Reading an antibody interface on ribosomal protein uS9

One lysine stands out on this face of bacterial uS9, a protein of the small ribosomal subunit. It sits in a loop, where the starting antibody Fv surrounds it with acidic side chains, a leucine and a tyrosine. The structures and binding effects described here are all model predictions, so experiments might show otherwise.

The target sequence is: MEAVGRRKTSIARVRLFAGKTTTVSINEKPLAKYFPTKELQDIVVEPLKELKLSEHFGISVKVKGGGAHSQAEAIRHGLARTLVAYDITWRKSLKHAGFLKRDPRAKERRKFGLKKARKAPQWSKR

The starting design is: VH: QVQLVQSGAEVKKPGASVKVSCKASGYSFRYNMMNWVRQATGQGLEWMGWMRPRTGNTGYAQKFQGRVTMTRNTSISTAYMELSSLRSEDTAVYYCARDFFDVEIGHLIEMDVWGQGTTVTVSS VL: QSVLTQPPSVSAAPGQKVTISCSGSSSILGKYPVYWYQQLPGTAPKLLIYSNDQRPSGIPDRFSGSKSGTSATLGITGLQTGDEADYYCGTYDYSPNRGIVFGGGTKLTVL

Co-folded model of the target and the binder:
Amino acid sequence: MEAVGRRKTSIARVRLFAGKTTTVSINEKPLAKYFPTKELQDIVVEPLKELKLSEHFGISVKVKGGGAHSQAEAIRHGLARTLVAYDITWRKSLKHAGFLKRDPRAKERRKFGLKKARKAPQWSKR
Amino acid sequence: QVQLVQSGAEVKKPGASVKVSCKASGYSFRYNMMNWVRQATGQGLEWMGWMRPRTGNTGYAQKFQGRVTMTRNTSISTAYMELSSLRSEDTAVYYCARDFFDVEIGHLIEMDVWGQGTTVTVSS
Amino acid sequence: QSVLTQPPSVSAAPGQKVTISCSGSSSILGKYPVYWYQQLPGTAPKLLIYSNDQRPSGIPDRFSGSKSGTSATLGITGLQTGDEADYYCGTYDYSPNRGIVFGGGTKLTVL
Repeated sequence: MEAVGRRKTSIARVRLFAGKTTTVSINEKPLAKYFPTKELQDIVVEPLKELKLSEHFGISVKVKGGGAHSQAEAIRHGLARTLVAYDITWRKSLKHAGFLKRDPRAKERRKFGLKKARKAPQWSKR
Repeated sequence: QVQLVQSGAEVKKPGASVKVSCKASGYSFRYNMMNWVRQATGQGLEWMGWMRPRTGNTGYAQKFQGRVTMTRNTSISTAYMELSSLRSEDTAVYYCARDFFDVEIGHLIEMDVWGQGTTVTVSS
Repeated sequence: QSVLTQPPSVSAAPGQKVTISCSGSSSILGKYPVYWYQQLPGTAPKLLIYSNDQRPSGIPDRFSGSKSGTSATLGITGLQTGDEADYYCGTYDYSPNRGIVFGGGTKLTVL
């Protein structure tokens, strides 16, 4: 299962695999090596804490753009979406906890498109 | 070094309210859920509810719906539990206890650290 | 009803082994991890076992846990007088409030 998460300029592609324990790899590094602060680690795994499951996953992330905090939030968003893709029954809990919210939407902002010139549609910028 | 330090004992009359504080240190308070559990003398543990510090979202046990309010102040890493319309059967020790996901072992560890407890006595 | 049932008390001599059972419905114990807590007299509960059979750092390996079907078991070997305490099983219950449920507790006496 795979989904994309976004925060500010950060984009995270999150993949889930079945596993014996839960592991998180970000840009081919363990979570604790990629994000050395406990705060950032906690942000990344927040959706897993919400579900309280005995099930375990290998989690592989490719993230780019933005700073460390916005990257962590992008991964949180992508992980929540990937978990919903894995099991739709988790959507209600993850939505209630606020993990499925998008940062202010470029598509909604384009609805109010007040830039100097209207560009060709760029809806697939990823 | 993870600690939860609770406010001191309270004596209340029936019908009053009590607000117990729980100050956290040594971990990321904002991103880890806090539980409240009580125990009357000689009785078992009774879960009251959880609170998510990041958002303030809560989930209360049905028994306490309408009487309990769980809040926080993230700037001082402190959780609060307020119980209103106190009765003598609310006399108990009240505990806060955190949840924590340990990234090194890949498991959620529920209520791995507890506060020392706050005795609330409701005398009629 | 989702109730976790424990024996009210157990006893054994120092050095012996004891087991404490925790029974529940398939809707809770069949689906969710079991946690065990030790409460020494006058103290807050302390986590002994998480995820059915895992020990936190600092818990000696003479404490063990298992879960099978709708039953969970705490095992304590090499009993010590300092093990006299109340022991609680707990698990998650996806009731409307997604709460924690505890067993009624088991008083362990070391003779």

Antibody residues carry the label VH or VL, and numbering runs sequentially along each chain. That lysine is target Lys52, and just before it lies a helix bearing Asp42, Val45, Glu46 and Lys49. Each round makes one mutation in the working design, meaning the best one so far.

We begin with VH Gly106 to Leu, in CDR-H3, where the glycine only grazes target Thr22 and His56. Is it true that the variant and the working design bind about equally? By prediction it is, and the glycine stays. Leucine lies against target Thr22, Thr23 and Val24, but VH Phe101 and VH Val103 each give up some packing, so gains and losses may cancel.

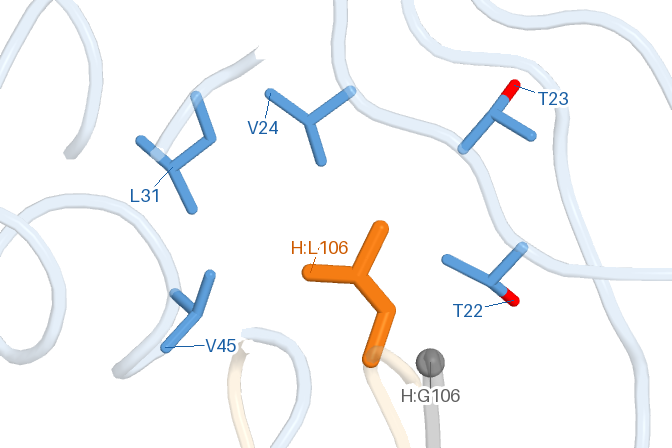
VH Gly106 to Leu, with the old residue gray, the new one orange, and target Thr22, Thr23, Val24, Leu31 and Val45 blue. The close-ups each come from a single predicted structure, whose polar contacts are dashed; some don't hold up in repeat predictions, and the text doesn't count them.

VH Leu108 to Ser changes a CDR-H3 residue that rests on target Lys49 and Lys52. Should affinity rise? No, a decrease is expected. The variant cannot be placed reliably on the target, so its contacts are unknown. Lysine has a long hydrocarbon stem beneath its charge, which leucine probably covers better than a small, polar serine can.

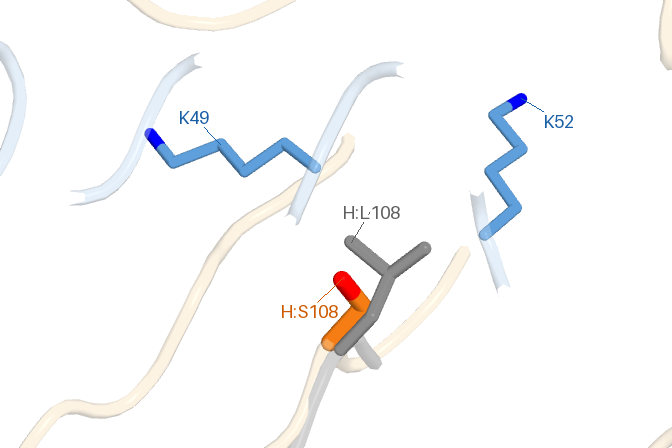
VH Leu108 to Ser, beside target Lys49 and Lys52.

In the same loop, VH Val103 nestles against target Leu31, Gln41 and Val45. What does VH Val103 to Leu do to binding? It greatly weakens predicted binding, and no trustworthy bound structure emerges. Both residues are hydrophobic, so the likely trouble is leucine's extra length and different branching.

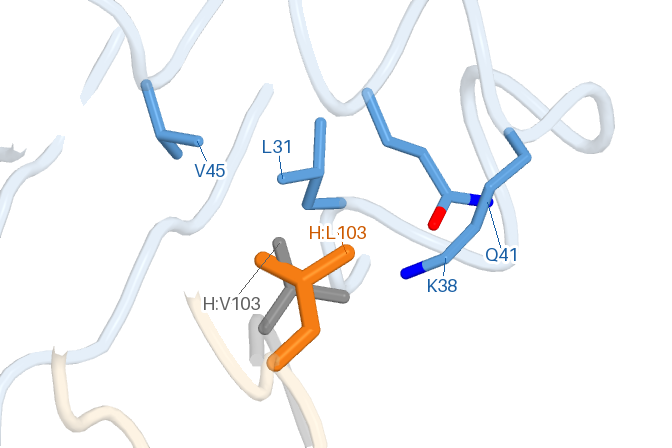
VH Val103 to Leu, among target Leu31, Lys38, Gln41 and Val45.

VL Tyr94 to Arg replaces a CDR-L3 residue with no lasting hold on the target. What happens to affinity? The model has it rising, and the mutation joins the working design. Arginine forms a hydrogen bond to target Ser93, perhaps because its flexible side chain reaches where the stiff ring does not.

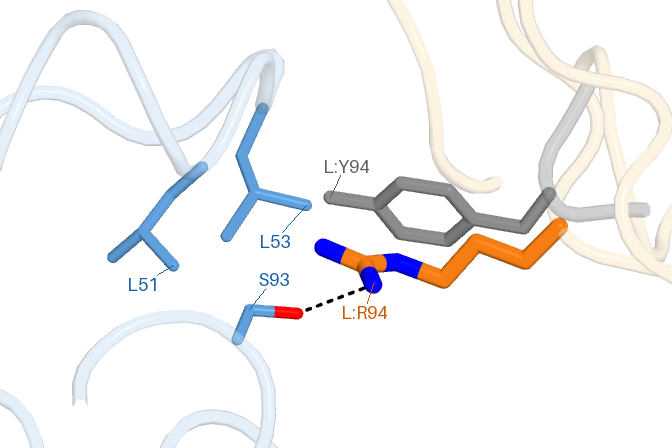
VL Tyr94 to Arg, near target Leu51, Leu53 and Ser93.

VH Arg54, in CDR-H2, forms a salt bridge with target Glu46, leans on Phe99 and hydrogen bonds to the Ala97 backbone, though it lies near the like charge of target Arg76. What is the net effect of VH Arg54 to Tyr? A loss of binding is predicted. Tyrosine finds no stable partner, and new packing of VH Trp50 on target Lys52 does not compensate. Arginine's attractions apparently outweigh the nearby repulsion.

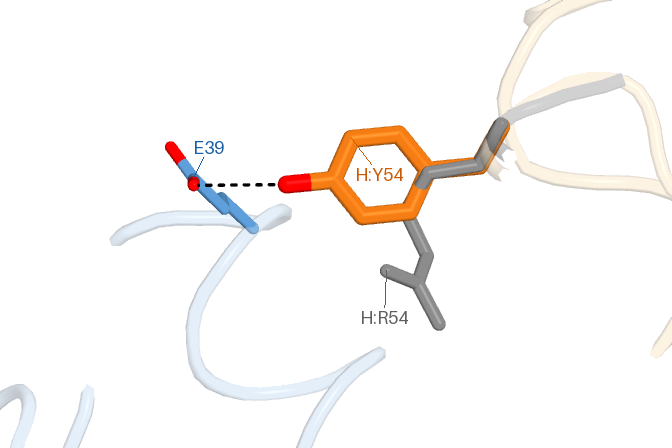
VH Arg54 to Tyr, with target Glu39 and the old binder laid onto the new pose.

VH Tyr31 to Phe removes a hydroxyl from a CDR-H1 residue that lies across target Glu39, Asp42 and Ile43 and bonds to Lys49 through its backbone. Do the two versions bind about equally? No, the variant is computed to bind worse. Phenylalanine keeps those contacts and adds target Glu46, but despite further gains elsewhere, VH Arg54 loses its bond to target Ala97. That loss may matter, or the hydroxyl may simply suit this acidic patch.

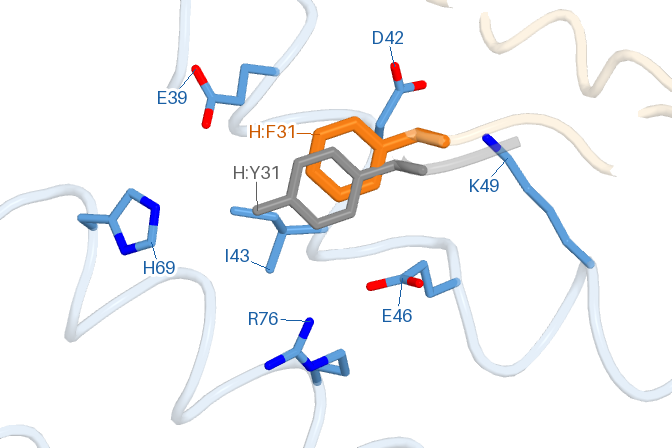
VH Tyr31 to Phe, with target residues including Glu39, Asp42, Ile43 and Glu46.

Back in CDR-H3, VH His107 sits against target His56. Is VH His107 to Val expected to increase affinity? No, it is expected to lower it. Valine hardly reaches target His56, and VH Phe101 slips off target Thr22. A flat ring probably offers a better packing surface here than a short branch.

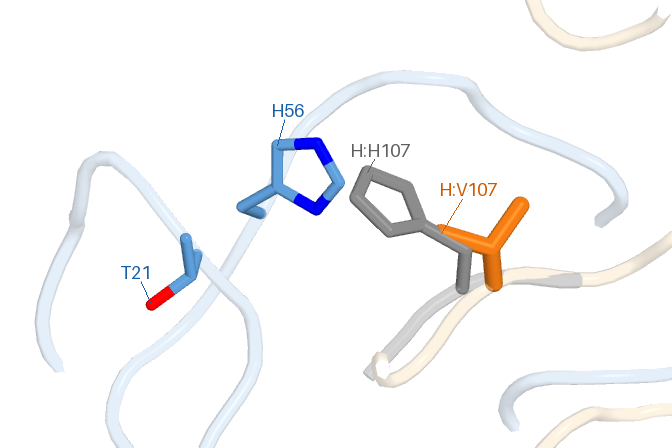
VH His107 to Val, beside target Thr21 and His56.

VH Val103 to Trp returns to the valine that meets target Leu31, Gln41 and Val45. What does this do to binding? Modelled binding weakens sharply, with no dependable placement of the antibody. Together with the leucine result, this suggests a shallow spot with little room beyond valine.

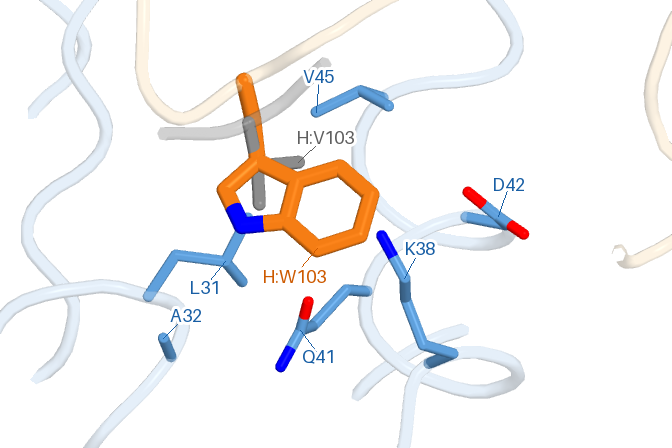
VH Val103 to Trp, with target residues including Leu31, Ala32, Gln41 and Val45.

VH Asn32, in CDR-H1, hydrogen bonds to target Lys49. How does VH Asn32 to Tyr affect affinity? Predicted affinity falls steeply. The bound arrangement is too uncertain to read, but a bulky ring plausibly cannot fit where the small amide approaches the helix.

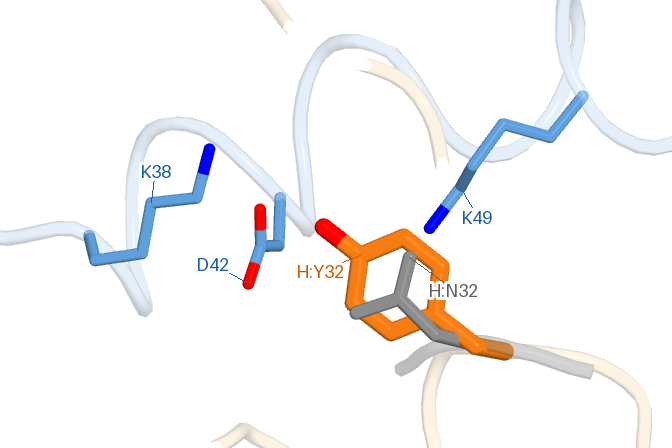
VH Asn32 to Tyr, near target Lys38, Asp42 and Lys49.

VH Asp99 to Glu lengthens a CDR-H3 residue that forms a salt bridge with target Lys52. What is the net effect? A large gain in binding is predicted, and the working design takes up the glutamate. It keeps the salt bridge and also lies along target Lys49, while VH Tyr31 picks up target Glu46. One extra methylene seems to let the same charge serve both lysines.

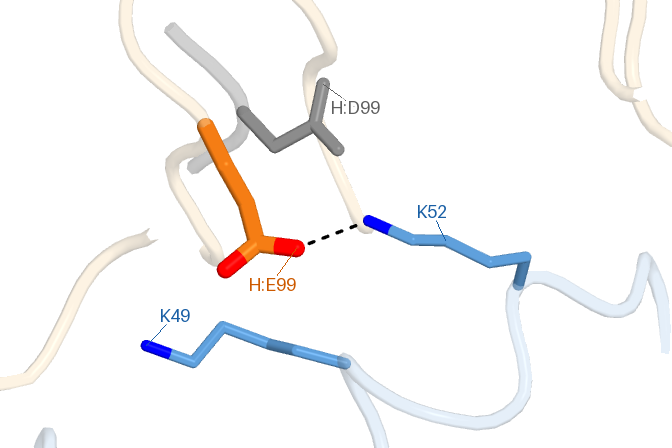
VH Asp99 to Glu, with target Lys49 and Lys52.

VL Ile100 to Tyr alters a CDR-L3 position that makes no consistent target contact. True or false: binding stays about the same? True, according to the model, and the isoleucine remains. Tyrosine does not engage the target either, which probably explains the indifference.

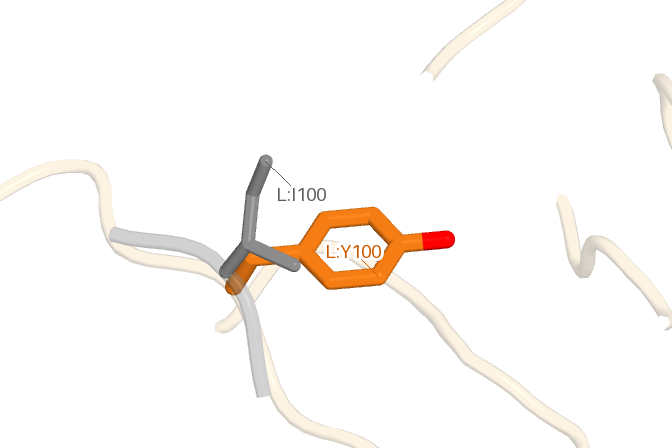
VL Ile100 to Tyr, with no target residue close enough to draw.

VH Phe100, in CDR-H3, also lacks a regular partner on the target. Should VH Phe100 to Asn increase affinity? Yes, an increase is expected, and the mutation is carried forward. Asparagine merely brushes target Lys38, but the backbone of neighbouring VH Phe101 now hydrogen bonds to that lysine. The benefit may therefore come from how the loop settles.

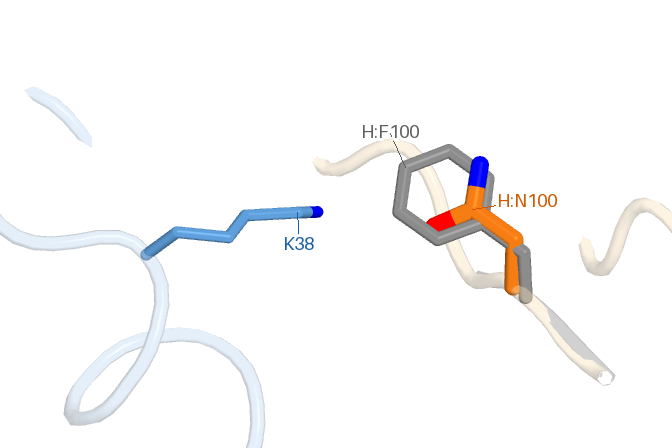
VH Phe100 to Asn, beside target Lys38.

VH Ile109 to Tyr changes another CDR-H3 residue with no sustained target contact. What does it do to binding? Computed binding becomes much weaker. Tyrosine gains no partner, while VH Phe101 leaves target Thr22 and the VH Gly106 backbone loses its hydrogen bonds to target Thr22 and His56. The isoleucine likely supports the loop shape that those contacts need.

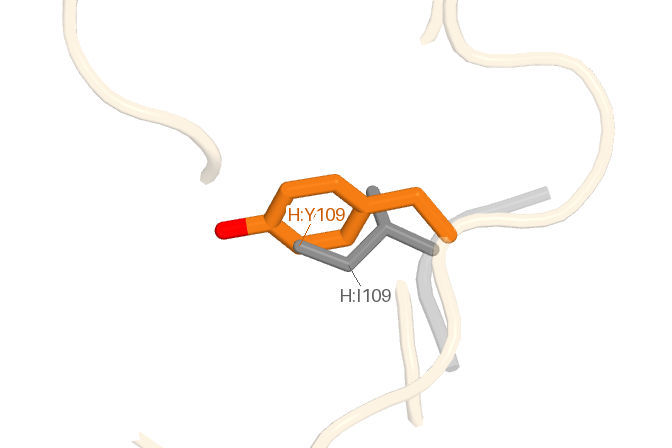
VH Ile109 to Tyr, with no target residue within drawing distance.

This round retries VL Ile100 to Tyr on the updated working design, where the isoleucine still stands clear of the target. What does it do to affinity now? Nothing meaningful is predicted, and it is not kept. Tyrosine again finds no lasting contact.

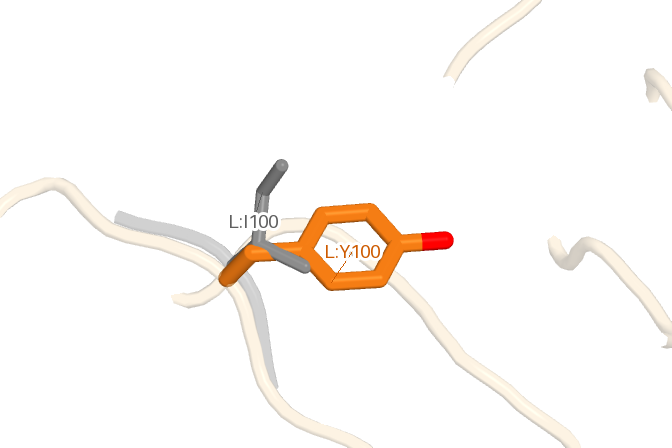
VL Ile100 to Tyr in the updated design, with no target residue near enough to show.

VH Asn32 to Asp puts a charge on a residue that now hydrogen bonds to both target Asp42 and Lys49. What is the net effect on binding? The prediction is a large loss. Aspartate makes a salt bridge with target Lys49 but no longer bonds to Asp42, and VH Glu99, VH Gly106 and VL Tyr32 all lose contacts. Repulsion from target Asp42 is a likely cause. With tyrosine also faring badly, this position seems to need a side chain that is both small and neutral.

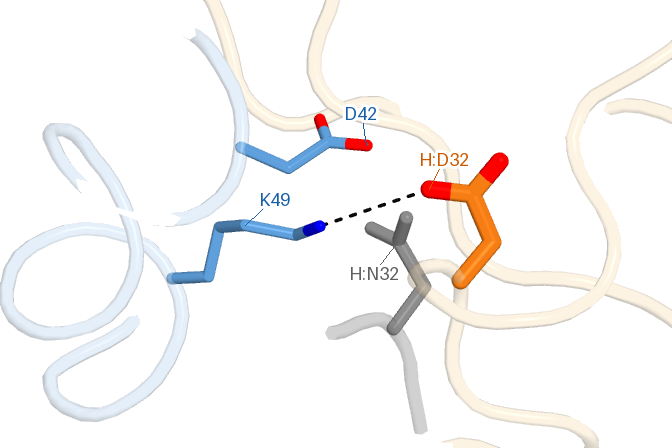
VH Asn32 to Asp, with target Asp42 and Lys49.

VL Lys31, in CDR-L1, uses its backbone to hydrogen bond with target Ser54. Is it true that VL Lys31 to Gln leaves binding about equal? Yes, modelled binding holds steady, and the lysine stays. Glutamine makes the same backbone bonds, so the side chain probably contributes little.

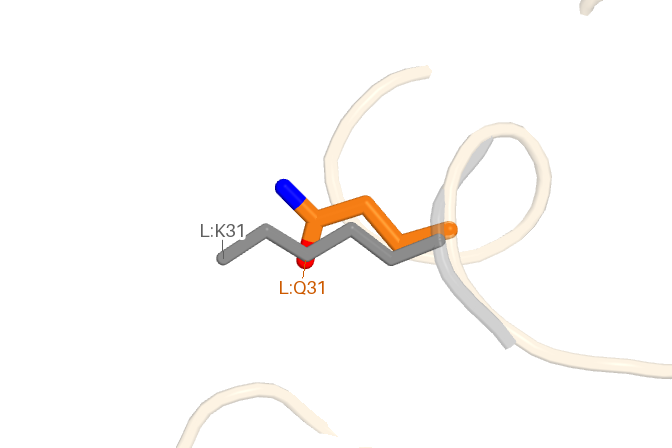
VL Lys31 to Gln, with no target residue drawn.

The best design overall combines VL Tyr94 to Arg, VH Asp99 to Glu and VH Phe100 to Asn, and is predicted to bind far better than the starting antibody.

Its sequence is: VH: QVQLVQSGAEVKKPGASVKVSCKASGYSFRYNMMNWVRQATGQGLEWMGWMRPRTGNTGYAQKFQGRVTMTRNTSISTAYMELSSLRSEDTAVYYCARENFDVEIGHLIEMDVWGQGTTVTVSS VL: QSVLTQPPSVSAAPGQKVTISCSGSSSILGKYPVYWYQQLPGTAPKLLIYSNDQRPSGIPDRFSGSKSGTSATLGITGLQTGDEADYYCGTYDRSPNRGIVFGGGTKLTVL

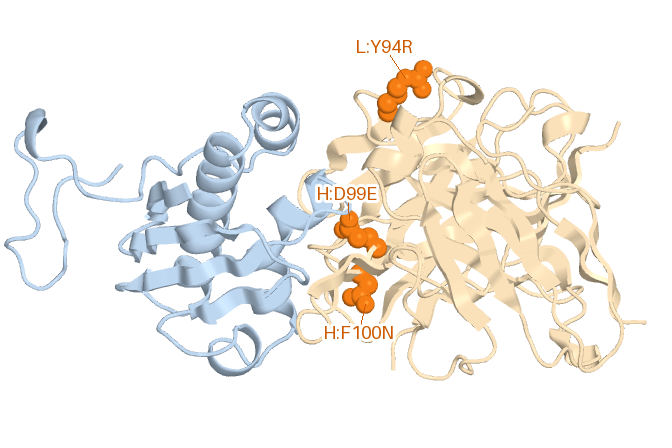
The whole final complex, with the target pale blue, the antibody pale orange and the mutated side chains as orange spheres.

So what does this target want? The predictions favor meeting target Lys49 and Lys52 with both charge and packing. VH Glu99 pairs with both lysines, VH Glu110 pairs with Lys52, and VH Leu108 lies against their side chains. Along the target helix, they favor a compact hydrophobe at VH Val103, a neutral amide at VH Asn32, a hydroxyl-bearing ring at VH Tyr31 and a positive VH Arg54 opposite target Glu46. They also prefer the ring of VH His107 against target His56, Asn over Phe at VH position 100, and Arg over Tyr at VL position 94, although that arginine's bond to target Ser93 does not appear in the final interface.

The predictions argue against extra bulk at VH positions 32, 103 and 109, a negative charge facing target Asp42, and a small polar residue at VH position 108. They also favor care with CDR-H3 residues that scarcely meet the target, since these may position the neighbours that do.